Scientist: A tryptophan sits on a strand of the target, a Sphingomonadaceae GCN5 family acetyltransferase, amid histidines and charged side chains. Our binder is a nanobody directed at that surface.

The target sequence is MAPQDVPTGRVATIITHLEMNEKPALPPVNSSLLLESWPNPAVEEYCALFRKVGEPWMWISRLLTAPDELEAILDDPAVEISIVRDGNQPVGFIELDFRVPGQCEIAFFGLVPSMNGKGHGRWMMNQALNLAWRDGIERVWLHTCTQDSPRALPFYQQCGFRIFKQQIDMIEDPRLTGHLPMSAAPHVPIIR

The starting nanobody is QVKLQESGGGLVQPGESLTLSCAVSVRVDDLISDGWYRQAPGKQREMVASIGDTGRTNYLDSVKGRFTVSRDNTKNTVKLQMNSLKPEDTAIYYCNAVPFKRYDRQAYWGQGTQVTVSS

Colleague: That tryptophan is the target's W141. Numbering is sequential along each chain, without an antibody scheme, and all substitutions are in the nanobody. Every structure and every verdict on binding here is computed, not measured.

Scientist: The first mutant combines I32D in CDR1 with F100H in CDR3. I32 rests on target W141, while F100 lies against target H17, W141, F164 and K165, its backbone hydrogen-bonding to Q167.

Colleague: The calculation strongly disfavors it, and no reliable pose emerges. Making both hydrophobic neighbors of the tryptophan polar probably undermines the packing.

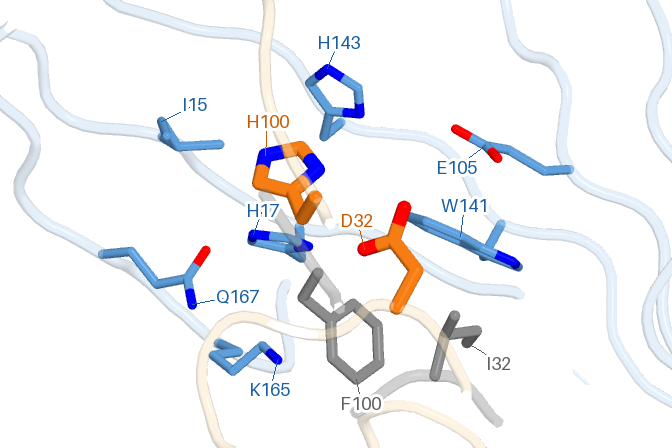
F100H and I32D near target H17, W141 and K165, with old side chains gray, new ones orange and target residues blue. In every panel, a dashed line is a polar contact in that particular model; only those that persist from model to model count as bonds in the text.

Scientist: What about T54S and R56Y in CDR2? T54 grazes target Q103 and R139. R56 lies along target G102 and E138, forming a salt bridge with E138 and a hydrogen bond to the G136 backbone.

Colleague: That is predicted to be damaging. Y56 touches and hydrogen-bonds to target E138, but S54 makes no lasting contact. The pose shifts, and binder D53 loses its hydrogen bond to target Q103, which may contribute.

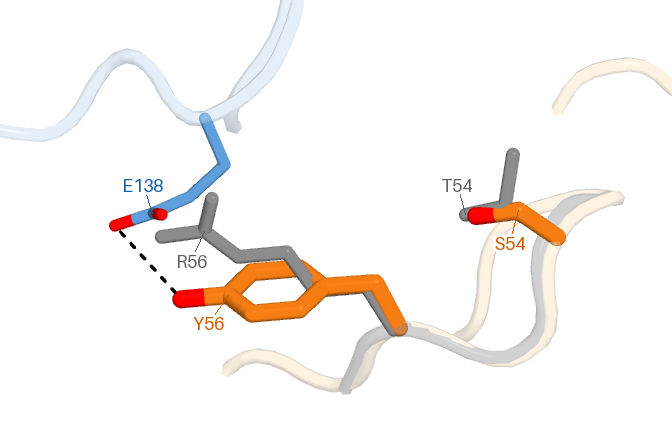
R56Y and T54S with target E138, the old binder overlaid on the new pose.

Scientist: And R56I with Y103F? R56 has those same contacts, and Y103, in CDR3, sits against target I60 and I171.

Colleague: The calculation favors this pair, which becomes the current lead. I56 covers target P101, G102 and E138, while F103 adds target T13 to the isoleucines. Nonpolar packing seems to outweigh the lost salt bridge, though neither substitution can take sole credit.

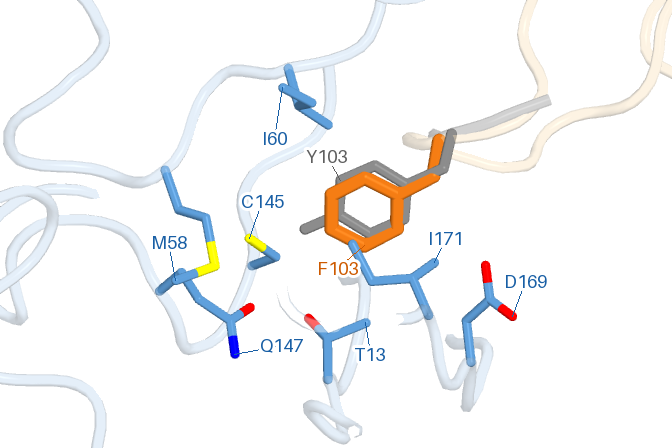
Y103F with target T13, I60 and I171.

Scientist: Next come G52A and D104Q. G52, in CDR2, only brushes target V100, P101 and Q103, and D104, in CDR3, has no stable contact.

Colleague: This mutant is disfavored. A52 still only skims the target, Q104 stays clear, and binder I56 loses target P101. The added methyl may nudge CDR2.

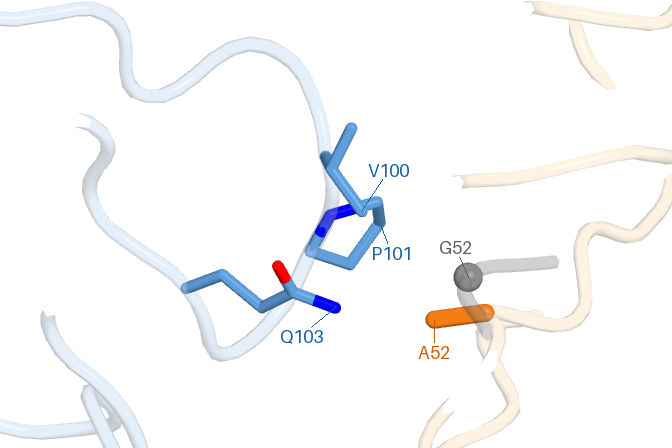
G52A with target V100, P101 and Q103.

Scientist: Suppose that glycine becomes leucine, G52L, alongside I56Y, replacing the isoleucine on target P101, G102 and E138.

Colleague: The pair is predicted to be tolerated, with no real gain, so the current lead stands. L52 meets target Q103, and Y56 keeps G102 and E138 but not P101. Contacts elsewhere are traded, apparently evenly. So position 52 can hold a larger residue, at least in this pairing.

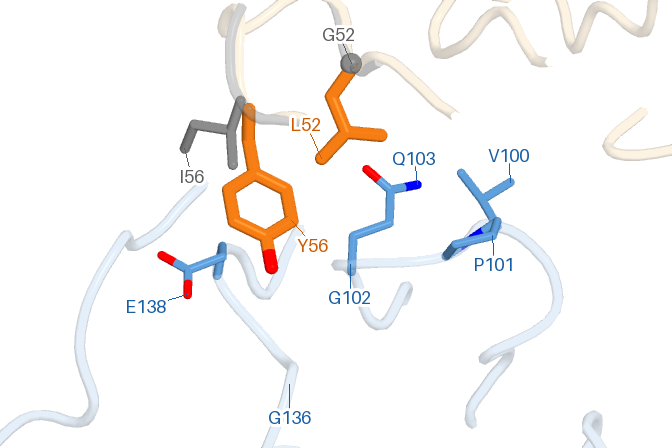
I56Y and G52L with target P101, G102, Q103 and E138, the old binder overlaid on the new pose.

Scientist: How about N58A with D104Q? N58, in CDR2, leans on target P101, and D104 has no steady partner.

Colleague: They are predicted to be advantageous, and both enter the current lead. A58 stays on target P101, binder S50 joins it, and binder F103 reaches target D169. A small nonpolar group plausibly suits the proline ring. Q104 remains out of contact, so its part is unclear.

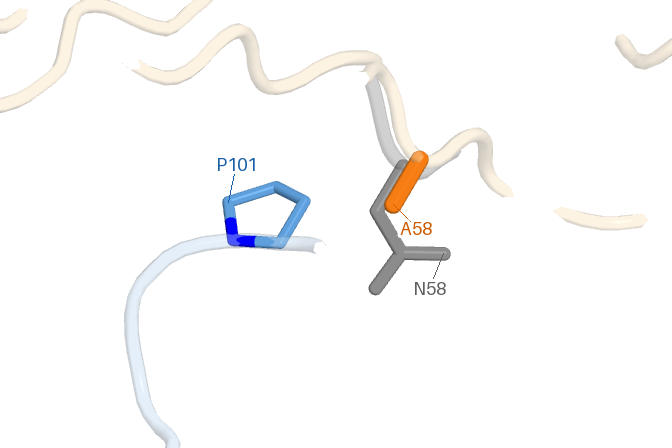
N58A with target P101.

Scientist: In CDR1, what do I32L and D34S do? I32 touches target W141, while D34 makes no lasting contact.

Colleague: The calculation favors them, and the current lead takes both. L32 spans target V100 and W141, so leucine's different branching may fit that hydrophobic patch better. S34 has no steady contact, but removing the charge could matter too.

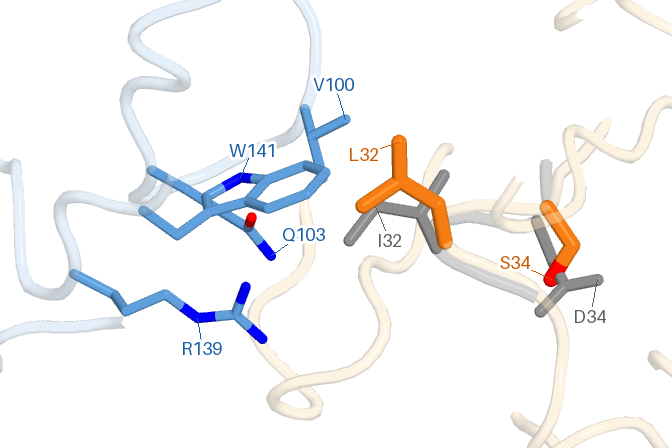
I32L and D34S with target V100 and W141.

Scientist: Now F100W and R105L, both in CDR3. F100 occupies the patch around target W141 and F164, and R105 forms a salt bridge with target E105.

Colleague: The predicted damage is severe. W100 keeps the packing but loses the backbone bond to target Q167, and L105 merely grazes target D97 and R99. Binder D30 also loses its salt bridge to target K165. A bulkier ring and a missing charge could both contribute.

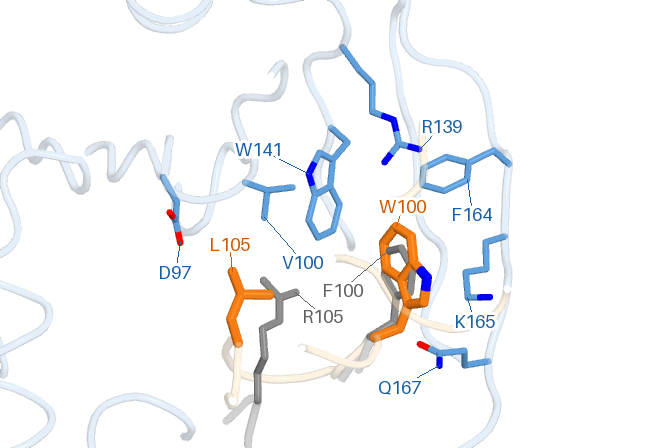
F100W and R105L with target D97, W141, F164 and Q167.

Scientist: Then S33I in CDR1 and T57Y in CDR2? S33 rests on target V100, and T57 hardly reaches target P101.

Colleague: Those are heavily disfavored. I33 contacts target V100 and P101, Y57 stays marginal, and binder S50 loses P101. Crowding is possible, but the contacts don't explain so large a drop.

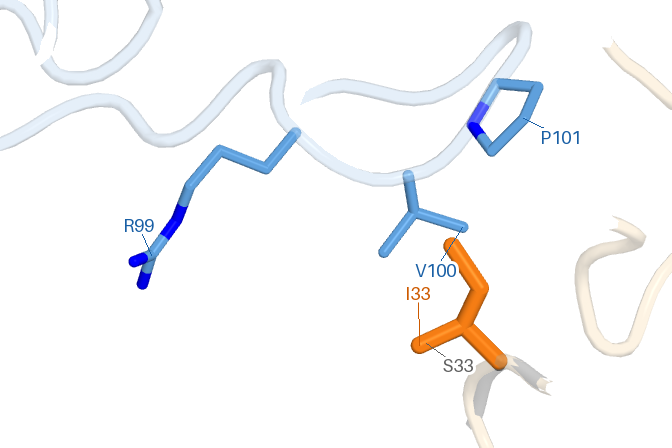
S33I with target R99, V100 and P101.

Scientist: Take D30E with F100W. D30, in CDR1, pairs with target K165, which F100 also touches beside W141.

Colleague: This is predicted to be very damaging. E30 keeps the charge but not the salt bridge, and W100 again lacks the bond to target Q167. The pose moves, taking binder F103 off target T13 and I60. Both tryptophan mutants lose the same polar links, hinting that the larger ring displaces the loop.

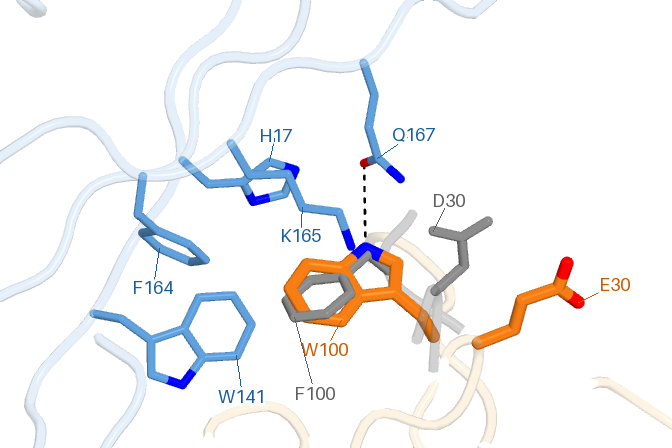
F100W and D30E with target H17, W141, F164, K165 and Q167.

Scientist: What of G52A with T54N? G52 skims the target's V100 and P101 loop, and T54 now lies against target R139.

Colleague: The calculation disfavors them. N54 keeps target R139, but binder D53 loses its bond to target Q103, and I56 leaves target P101 and G102. CDR2 appears less well seated.

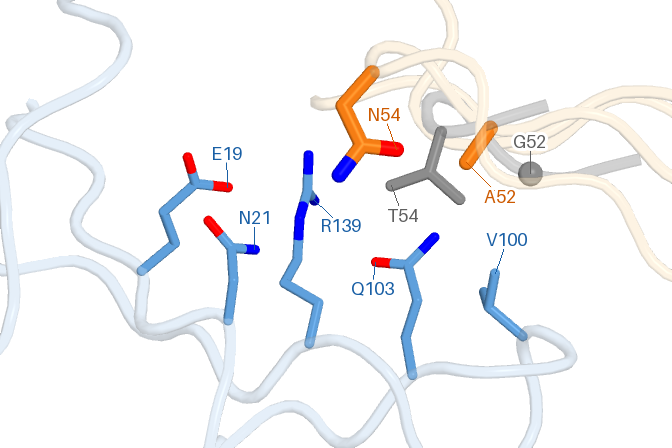
T54N and G52A with target V100, Q103 and R139.

Scientist: And G52A, at that same lightly touching glycine, with V28D? V28, in CDR1, has no stable target contact.

Colleague: That mutant is strongly disfavored. A52 now meets target P101, D28 finds no partner, and binder F100 loses its backbone bond to target Q167. The valine might support CDR1's shape, but the contacts leave the size of the loss unexplained.

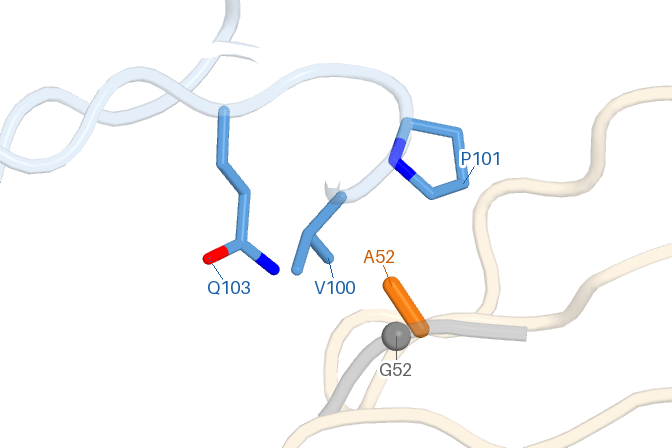
G52A with target V100, P101 and Q103.

Scientist: Consider G52Q and F100Q, replacing the glycine by target P101 and the ring on target H17, W141, F164 and K165.

Colleague: They are predicted to be highly damaging, and the complex has no dependable pose. As with histidine earlier, a polar residue at binder position 100 probably suits that aromatic patch poorly, although each came with another substitution.

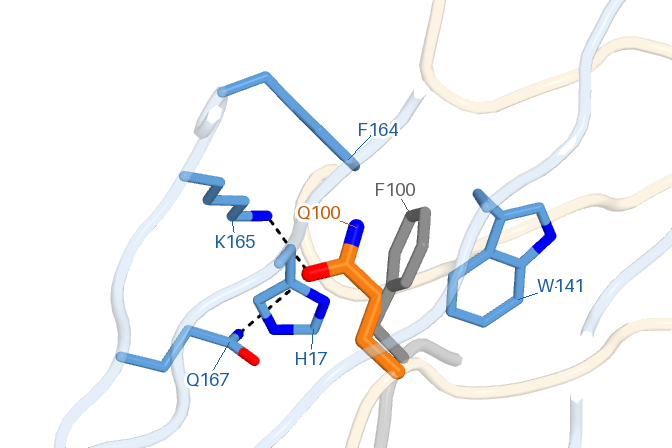
F100Q with target H17, W141, F164, K165 and Q167.

Scientist: What about F100L at that patch, together with I56M? I56 covers target P101, G102 and E138.

Colleague: The calculation disfavors the pair. M56 preserves those contacts, whereas L100 loses target F164 and the bond to Q167, and binder D30's salt bridge goes. Leucine may be too small to fill the ring's place.

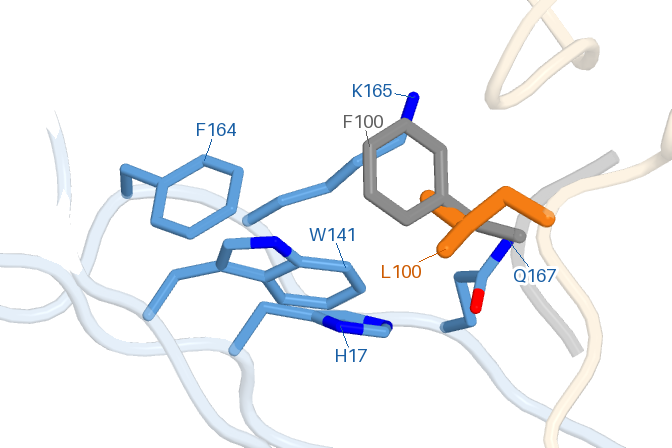
F100L with target H17, W141, F164, K165 and Q167.

Scientist: And F100L with L32P? Both old residues touch target W141, and L32 also touches target V100.

Colleague: Here the predicted damage is large, with no trustworthy pose. F100L still gave a pose alongside I56M, so proline probably adds harm by constraining CDR1 and removing leucine's reach.

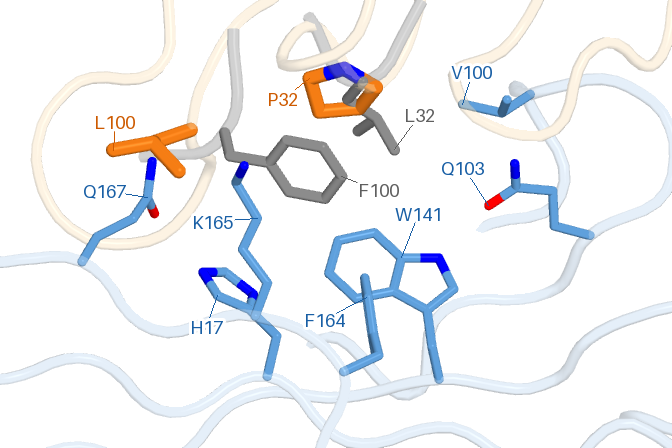
F100L and L32P with target V100, W141 and F164, the mutant overlaid on the earlier design's pose.

Scientist: Next are T54E and F103L. T54 lies on target R139, and F103 on target T13, I60 and I171.

Colleague: The calculation comes out strongly against them. E54 gains a salt bridge to target R139 but sits near the like-charged E19. L103 touches target S61 and I171, giving up T13 and I60. Repulsion and reduced packing may outweigh the new bridge.

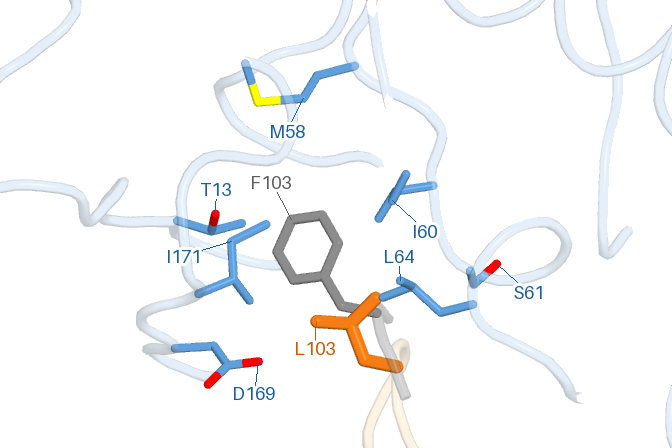
F103L with target T13, I60, S61 and I171.

Scientist: How do D53S and F100Y fare? D53, in CDR2, hydrogen-bonds to target Q103 and forms a salt bridge with R139. F100 has its usual contacts around target W141.

Colleague: They are predicted to be damaging. Y100 retains the phenylalanine's contacts and adds a hydrogen bond to target R139, while S53 hydrogen-bonds to target Q103 and R139. These neutral bonds may not repay the lost charge pair.

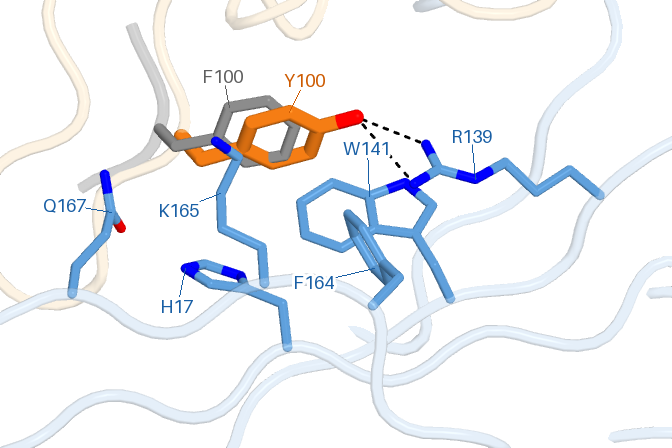
F100Y with target H17, R139, W141, F164 and Q167.

Scientist: And L32R with R102Y? L32 spans target V100 and W141. R102, in CDR3, lies along target I15, H143 and C145, with a hydrogen bond to H143 and a salt bridge to D148.

Colleague: This mutant is sharply disfavored. Y102 keeps the packing but neither polar link. R32 keeps its packing too and pairs with target D97 and E105, yet approaches the positive R99. That repulsion and the lost D148 bridge are plausible costs.

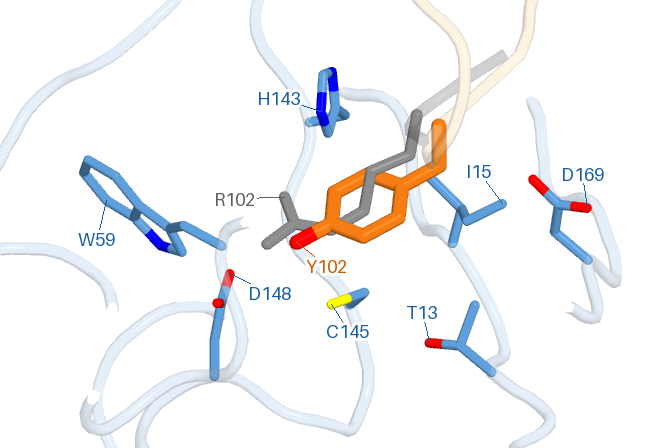
R102Y with target I15, H143, C145 and D148.

Scientist: Which design is best overall?

Colleague: The current lead, carrying I32L, D34S, R56I, N58A, Y103F and D104Q. The calculation favors it greatly over the start, and its predicted interface is confident.

Its sequence is QVKLQESGGGLVQPGESLTLSCAVSVRVDDLLSSGWYRQAPGKQREMVASIGDTGITAYLDSVKGRFTVSRDNTKNTVKLQMNSLKPEDTAIYYCNAVPFKRFQRQAYWGQGTQVTVSS

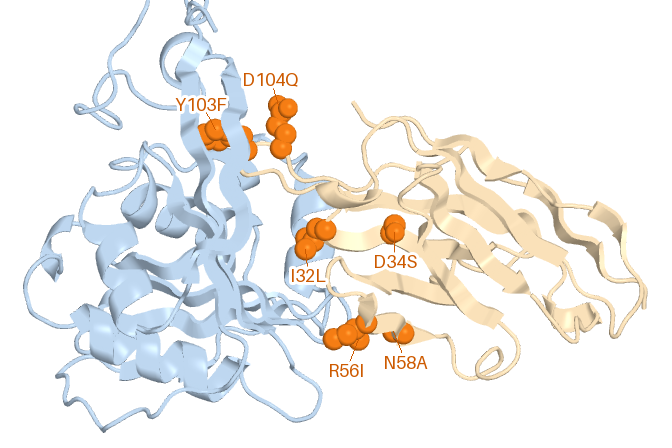
The whole final complex, with the target pale blue, the binder pale orange and the side chains that differ from the start as orange spheres.

Scientist: So what does this target want from a binder?

Colleague: The predictions favor nonpolar packing supported by matched charges. Around target W141, they favor phenylalanine at binder position 100 and leucine at 32. Phenylalanine at binder 103 suits target T13, I60 and I171. The target's V100 to G102 loop takes isoleucine at binder 56 and small residues at 33, 50 and 58. The favored designs also keep the salt bridges from binder D30, D53, R102 and R105 to target K165, R139, D148 and E105, respectively.

The predictions argue against polar or differently sized replacements for binder F100, charge or proline at 32, alanine at 52, and new salt bridges that bring like charges together. Since the substitutions all come in pairs, each single-position preference remains an inference.